The target is a type II toxin-antitoxin system RelE/ParE family toxin from Thermoleophilia, possibly a single domain of it.

Target sequence: MANDEPRAAMVAGPDGREVVLLARIRKDKIARDHPELVDRLDAVIETVAKPDHFEPDALPARTRFYRRNVGPSRWLMVVVSYEQQPTRIITALANRKDPKRWKP

Starting nanobody, numbered sequentially along the chain: QVQLQESGGGLVQAGGSLRLSCAASGSIGDNYMVGWYRQAPGKQREFVAISIGDSTYAAGSVKGRFTISRDNAKNTVYLQMNSLEPEDTAVYYCNVFTRGTTYWGQGTQVTVSA

The predicted pose of the binder on its target:
């Protein structure tokens, strides 16, 4: 079917492709599992647009984007999936651990 | 500043192969994302393939036929295109994202004749 799901946000990723945050993902994943990010939508979006670090996710067709020191923890991580169109954010979380491939 | 130069395009018969190159001038570092995109006349630019670290992903329309790869020693990214079809005719662009900035090449023409 045509993709008519409501969008909470849309941003161009670093490669220029549209990345969407579906309203369902914001509500049912991010707000539920990571309530500290409910009021930080701008930081989530900027992490995709201007990451300080990124690396592949363990699952295929997914990338972890990281932005440092944008609160509430040392890192904000946003996972993007290319598996479906449009490309979309599938989760975000704040993380104290350095990314596995981070080189200070 | 990073500058990108695509090469390897040209005219090829259907079923043939080409390898596109994207050579980067300047340092792109260890943490970078590279991609290939194409634009046929009258159409929007579309995603072809992306490489991030050890992982790659190709669009469904080219999966199994096109392979992105890198040679970090040469600062060069490749797109191996096999089993080419007339519908693959387009200008192919590479891009690189590194250190907060996205760089685009000028494009190289690929024309696939029936």
């Amino acid at each position: 079917m045509a993709n008519d799901e409501p969008r909470a946000a849309m941003v161009a990723g670093p490669d220029g492709r549209e990345v969407v945050l579906l309203a369902r993902i914001r509500k049912d994943k991010i707000a539920r599992d990571h309530p500290e990010l409910v009021d930080r939508l701008d930081a989530v979006i900027e992490t995709v647009a201007k990451p300080d670090h990124f690396e592949p996710d363990a699952l295929p067709a997914r990338t972890r984007f990281y932005r440092r020191n944008v609160g509430p923890s040392r890192w904000l991580m946003v996972v993007v999936s290319y598996e479906q169109q449009p490309t979309r954010i599938i989760t975000a979380l704040a993380n104290r651990k350095d990314p596995k491939r981070w080189k200070p | 500043q990073v500058q990108l130069q695509e090469s390897g395009g040209g005219l090829v018969q259907a079923g043939g192969s080409l390898r596109l190159s994207c050579a980067a001038s300047g340092s792109i570092g260890d943490n970078y994302m590279v991609g290939w995109y194409r634009q046929a006349p009258g159409k929007q630019r579309e995603f072809v393939a992306i490489s991030i670290g050890d992982s790659t992903y190709a669009a469904g329309s080219v999966k199994g036929r096109f392979t992105i790869s890198r040679d970090n020693a040469k600062n060069t990214v490749y797109l191996q295109m096999n089993s080419l079809e007339p519908e693959d005719t387009a200008v192919y662009y590479c891009n690189v994202f590194t250190r907060g900035t996205t760089y685009w090449g000028q494009g190289t023409q690929v024309t696939v004749s029936a």

All structures and binding effects here come from computation, not from laboratory measurement.

## Step 1: CDR1

What does Asp30→Ser do to the starting nanobody?

Prediction: The mutation is expected to be neutral. Asp30 forms a salt bridge with target Lys103, whereas serine finds no steady partner, and binder Asn31 loses its hydrogen bond to target His53. Both links seem dispensable here. The starting design remains the running best.

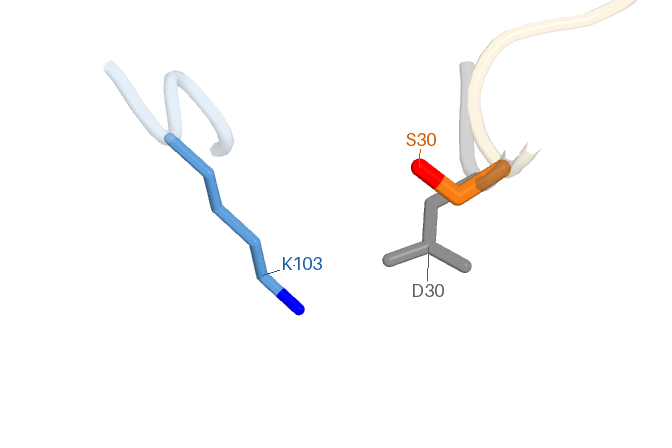
Asp30→Ser near target Lys103, with the old side chain gray, the new one orange and target residues blue. Only one of the repeated predictions is pictured each time, with dashes for its possible hydrogen bonds; the text goes by what most predictions agree on, which may be fewer bonds.

## Step 2: CDR3

How does the binder fare with Asn95→Ala?

Prediction: It ranks lower, and Asn95 stays. The asparagine only grazes target Asp15, and alanine makes no lasting contact. Neighbors shift too: binder Met33 and Tyr37 stop packing against Asp15 while Ile50 and Phe97 start, and Phe97 leaves target Pro51. Asn95 may help organize this patch.

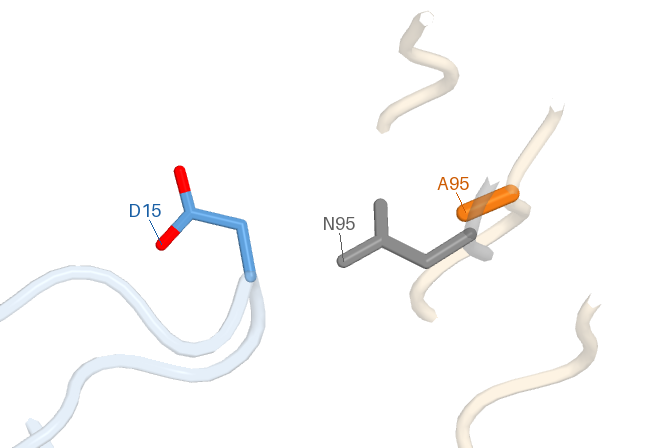
Asn95→Ala beside target Asp15.

## Step 3: CDR2

What follows from Ile52→Thr + Gly53→Leu?

Prediction: Computed binding goes down sharply, and the pair is dropped. Ile52 lies against target Phe54, Glu55, Pro56 and Thr63, while Gly53 skims target Pro56 and Arg101. The variant cannot be placed reliably. Reduced hydrophobic packing at 52 or an awkward leucine at 53 could be responsible.

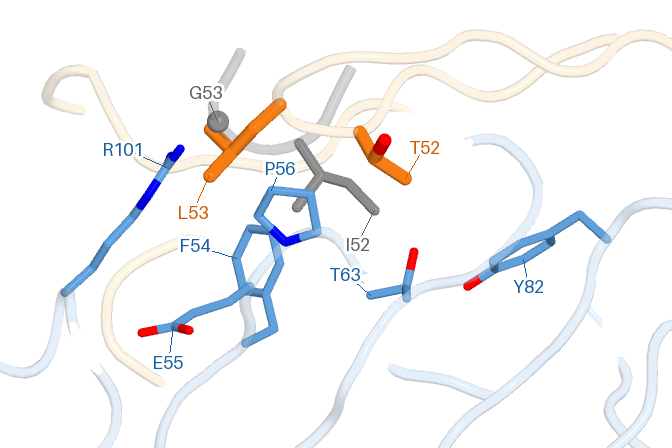
Ile52→Thr + Gly53→Leu near target Phe54, Pro56, Thr63 and Arg101.

## Step 4: CDR1 and CDR2

What is the effect of Asp30→Glu + Gly53→Glu?

Prediction: The calculation favors the pair, which becomes the running best. Unlike glycine, Glu53 packs against target Arg101 and forms a salt bridge with it. Glu30 only brushes target Lys103, and hydrogen bonds from binder Asn31 to target His53 and from binder Tyr57 to target Tyr82 disappear. The new charge pairing plausibly outweighs these losses, though neither mutation is isolated.

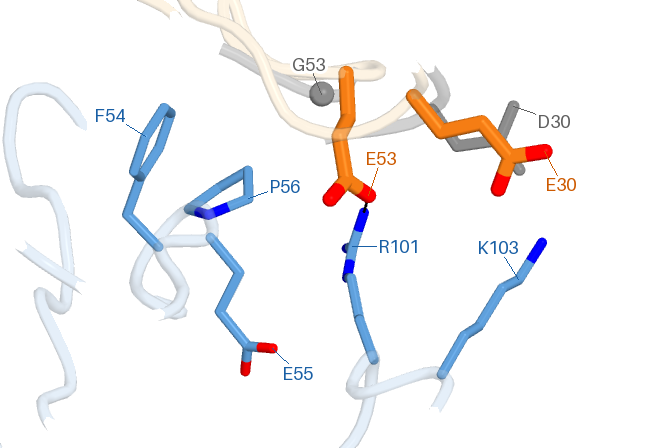
Asp30→Glu + Gly53→Glu near target Pro56, Arg101 and Lys103.

## Step 5: CDR3

How does Phe97→Leu compare with the running best?

Prediction: It is expected to be a weaker binder and is set aside. Phe97 rests on target Pro14, Pro51 and Phe54, and leucine keeps Pro14 and Phe54 but misses Pro51. Flat aromatic rings pack well against proline, which may explain why the smaller, branched side chain falls short.

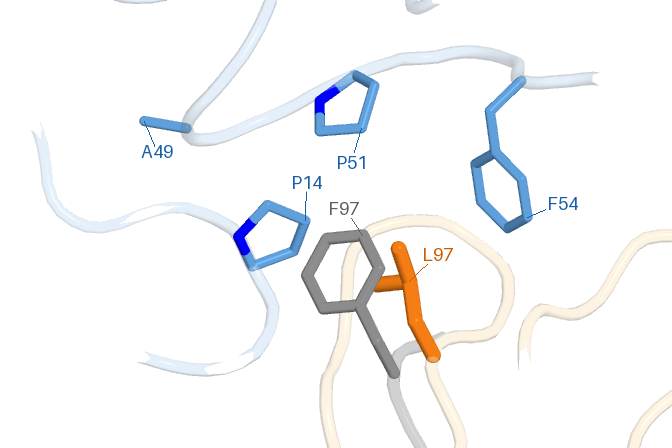
Phe97→Leu among target Pro14, Pro51 and Phe54.

## Step 6: CDR2 and CDR3

What happens with Ile52→Leu + Phe97→Trp?

Prediction: The pair is computed to be deleterious and is not kept. Leu52 retains isoleucine's partners. Trp97 retains phenylalanine's and adds target Phe65, which binder Met33 no longer touches, while binder Tyr57 gains target Glu83. These contacts do not explain the decline, and either mutation could be the cause.

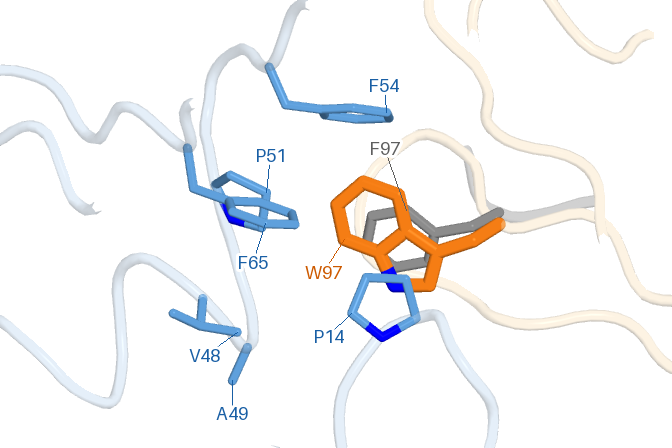
Phe97→Trp among target Pro14, Pro51, Phe54 and Phe65.

## Step 7: CDR3

Where does Asn95→Leu + Thr102→Gly rank?

Prediction: It ranks lower, so the running best stands. Leu95 packs against target Asp15 more fully than asparagine does, but Gly102 gives up threonine's hydrogen bond to the backbone of target Pro14. The cost could come from that loss or from placing a nonpolar group beside a carboxylate.

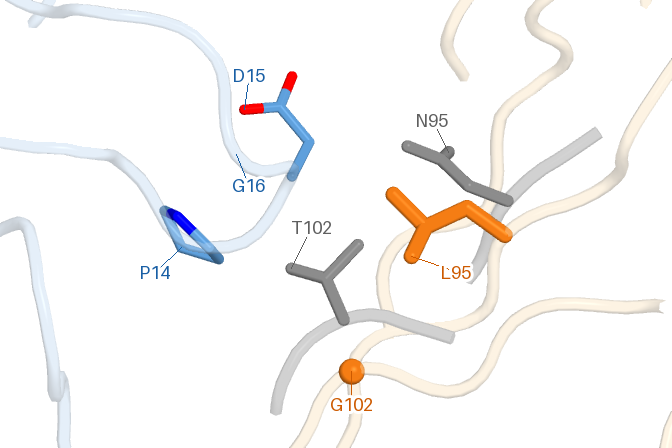
Asn95→Leu + Thr102→Gly beside target Pro14 and Asp15.

## Step 8: CDR1

How does the binder respond to Asn31→Ile + Tyr32→Gln?

Prediction: The calculation strongly disfavors the pair, and it is discarded. Asn31 packs against target Phe54 and hydrogen-bonds to its backbone, while Tyr32 has only a glancing contact there. No dependable binding arrangement emerges for the variant. Isoleucine's side chain cannot hydrogen-bond, making it the likelier culprit.

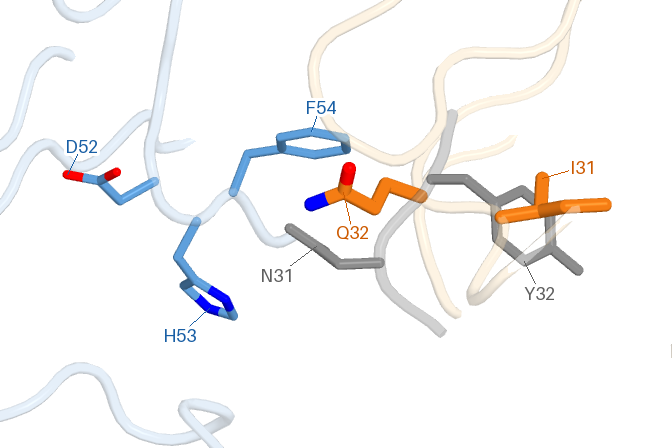
Asn31→Ile + Tyr32→Gln overlaid on the earlier design's pose, near target Asp52, His53 and Phe54.

## Step 9: CDR2

What comes of Glu53→Arg + Tyr57→Thr?

Prediction: Computed binding goes down steeply, and neither mutation is kept. Glu53 pairs with target Arg101, and Tyr57 covers target Ala61 and Tyr82. The variant's position is uncertain, but arginine would bring like charges together and threonine would remove a broad packing surface. Either may contribute.

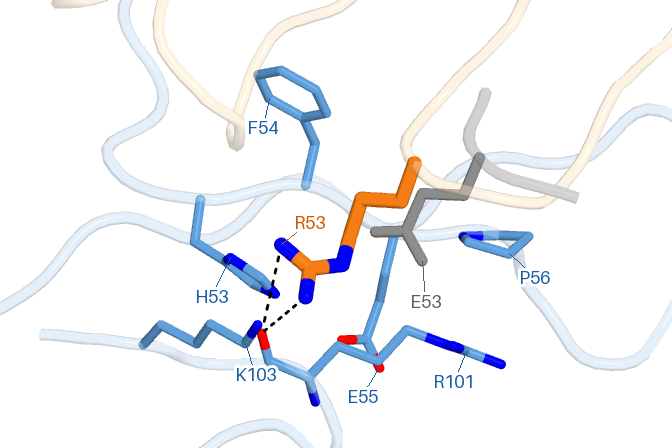
Glu53→Arg near target Pro56, Arg101 and Lys103.

## Step 10: CDR1 and CDR3

What does Asn31→Ile + Phe97→Tyr do?

Prediction: The variant ranks far lower and is dropped. It has no trustworthy docked structure, so the fate of Asn31's bond to target Phe54 and of the ring at 97 cannot be seen. The mutation shared with step 8, Asn31→Ile, is the natural suspect.

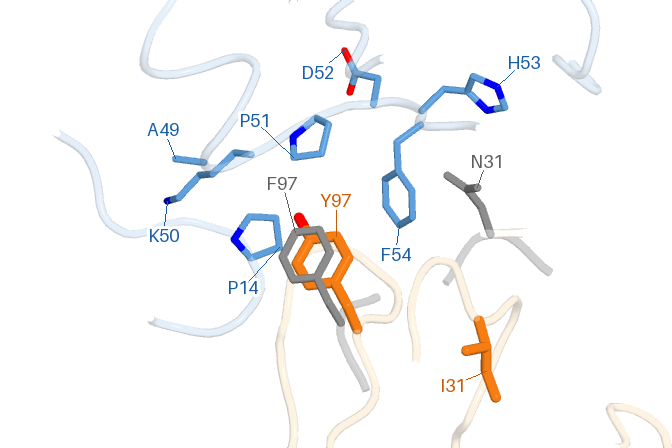
Asn31→Ile + Phe97→Tyr overlaid on the earlier design's pose, near target Pro14, Pro51, His53 and Phe54.

## Step 11: CDR3

What is the effect of Phe97→Tyr alone?

Prediction: It is expected to be beneficial and joins the running best. Tyrosine keeps the packing against target Pro14, Pro51 and Phe54, reaches target Lys50, and hydrogen-bonds to the Pro51 backbone, presumably through its hydroxyl. Binder Tyr57 also regains its bond to the backbone of target Tyr82. This points to Ile31 as the liability in step 10.

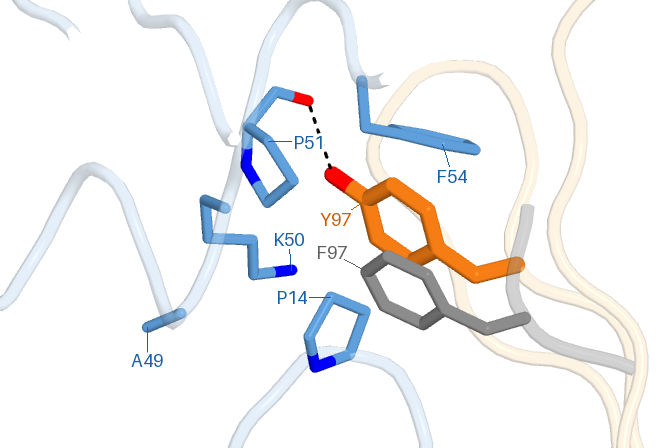
Phe97→Tyr among target Pro14, Lys50, Pro51 and Phe54.

## Step 12: CDR1 and CDR2

How does Asn31→Arg + Ser55→Ile fare?

Prediction: It is expected to be a much weaker binder and is not kept. Arg31 abandons target His53 and Phe54 to hydrogen-bond with the backbone of target Arg101 and Lys103. The salt bridge that binder Glu30 by now makes with Lys103 is lost. Ile55 touches target Pro56 as serine does, so position 31 is the more probable cause.

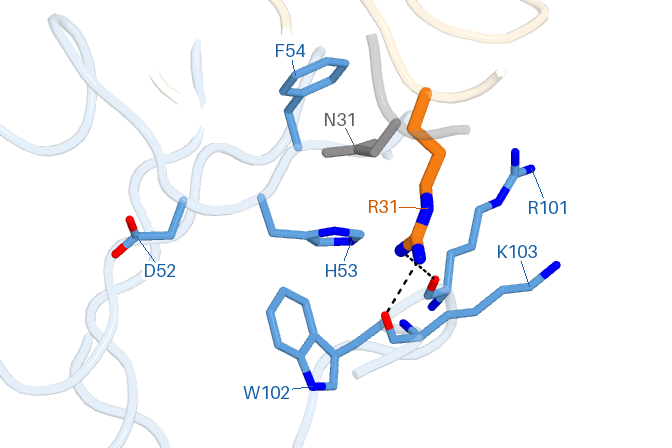
Asn31→Arg near target His53, Phe54, Arg101 and Lys103.

## Step 13: CDR1

What follows from Tyr32→Ile + Met33→Phe?

Prediction: Computed binding goes up, and both mutations enter the running best. Ile32, like tyrosine, only skims target Phe54. Phe33 keeps methionine's partners, target Pro14, Asp15, Phe54 and Phe65, and binder framework residue Tyr37 gains contact with target Arg17. A rigid ring may fit this aromatic patch more snugly, but the two mutations are not tested separately.

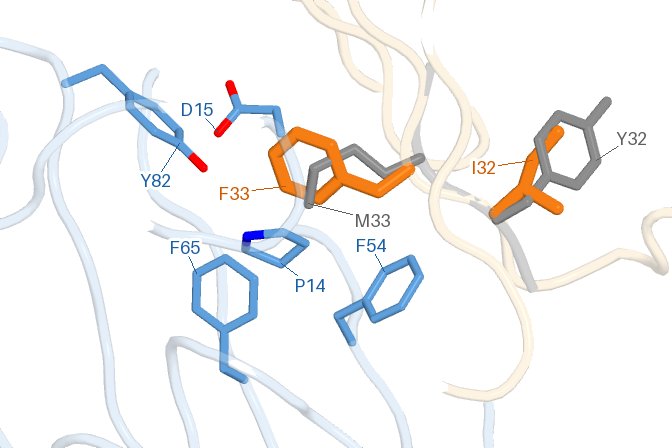
Tyr32→Ile + Met33→Phe near target Pro14, Asp15, Phe54 and Phe65.

## Step 14: CDR1

What happens with Glu30→Asp?

Prediction: The variant ranks about level with the running best, which keeps Glu30. The shorter aspartate trades the salt bridge with target Lys103 for a faint contact. As in step 1, this pairing appears to matter little.

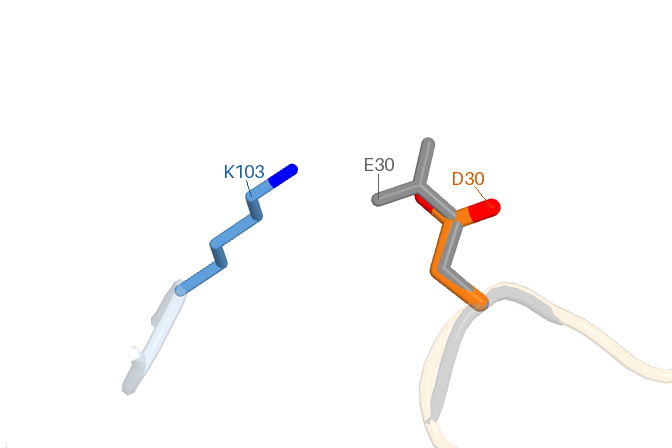
Glu30→Asp near target Lys103.

## Step 15: CDR3

Where does Tyr97→Phe rank?

Prediction: It ranks lower, so Tyr97 stays. Phenylalanine still lies against target Pro14, Pro51 and Phe54, but loses the Lys50 contact and the hydrogen bond to the Pro51 backbone. Mirroring step 11, this isolates the hydroxyl's predicted value.

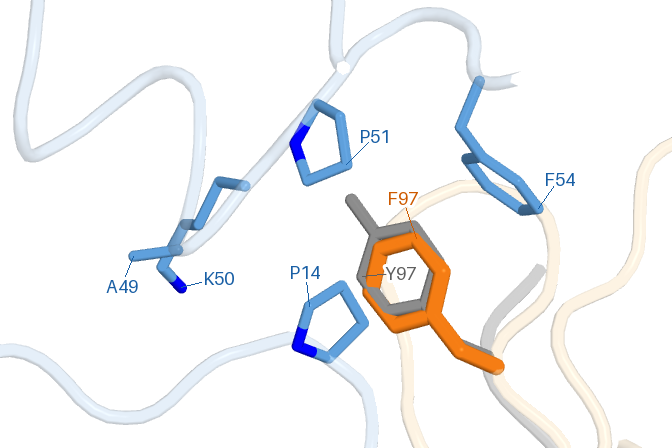
Tyr97→Phe among target Pro14, Lys50, Pro51 and Phe54.

## Step 16: CDR2

What comes of Ile50→Tyr + Ile52→Tyr?

Prediction: The pair is computed to be strongly deleterious and is discarded. Ile50 touches target Tyr82, and Ile52 sits against target Phe54, Glu55, Pro56 and Thr63. The variant yields no reliable complex, perhaps because one or both rings are too bulky for spaces that suit isoleucine.

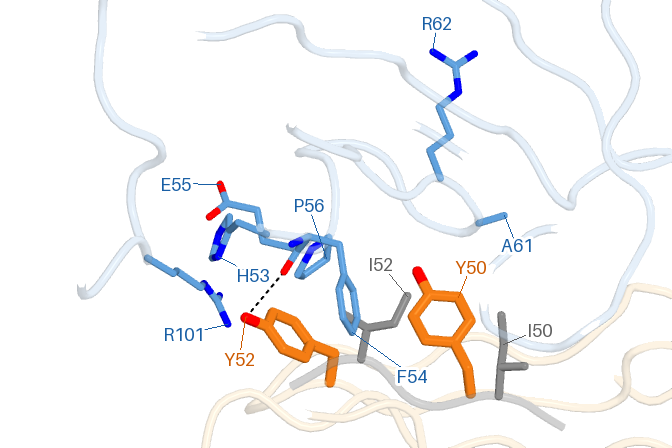
Ile50→Tyr + Ile52→Tyr near target Phe54, Glu55, Pro56 and Ala61.

## What this target wants

The best design overall comes from step 13 and carries Asp30→Glu + Tyr32→Ile + Met33→Phe + Gly53→Glu + Phe97→Tyr. It ranks far above the start, with a confidently predicted interface.

Final sequence: QVQLQESGGGLVQAGGSLRLSCAASGSIGENIFVGWYRQAPGKQREFVAISIEDSTYAAGSVKGRFTISRDNAKNTVYLQMNSLEPEDTAVYYCNVYTRGTTYWGQGTQVTVSA

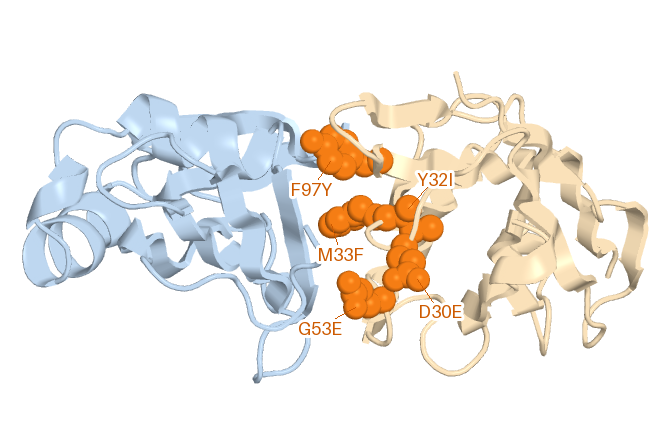
The final complex, with the target pale blue, the binder pale orange and side chains that differ from the start as orange spheres.

The predictions favor a binder that surrounds target Phe54 with well-fitted side chains: asparagine at 31 to bond with its backbone, phenylalanine at 33 (tested only with Ile32), isoleucine at 52, and tyrosine at 97. The clearest preference is for Tyr97, which combines ring packing with a hydrogen bond to the backbone of target Pro51.

Around that center, the favored design sets acidic Glu53 and Asp54 against target Arg101, and Ile50 and Tyr57 against target Tyr82. Binder Tyr37, Asn95 and Thr102 supply hydrogen bonds to the target's Pro14–Asp15 loop. Binder position 30 tolerates serine, aspartate or glutamate.

The calculations disfavor alanine at 95 and leucine at 97. They also disfavor every variant that replaces Asn31 or Ile52, and those with arginine at 53 or glycine at 102, although these mutations come in pairs and their individual effects are less certain.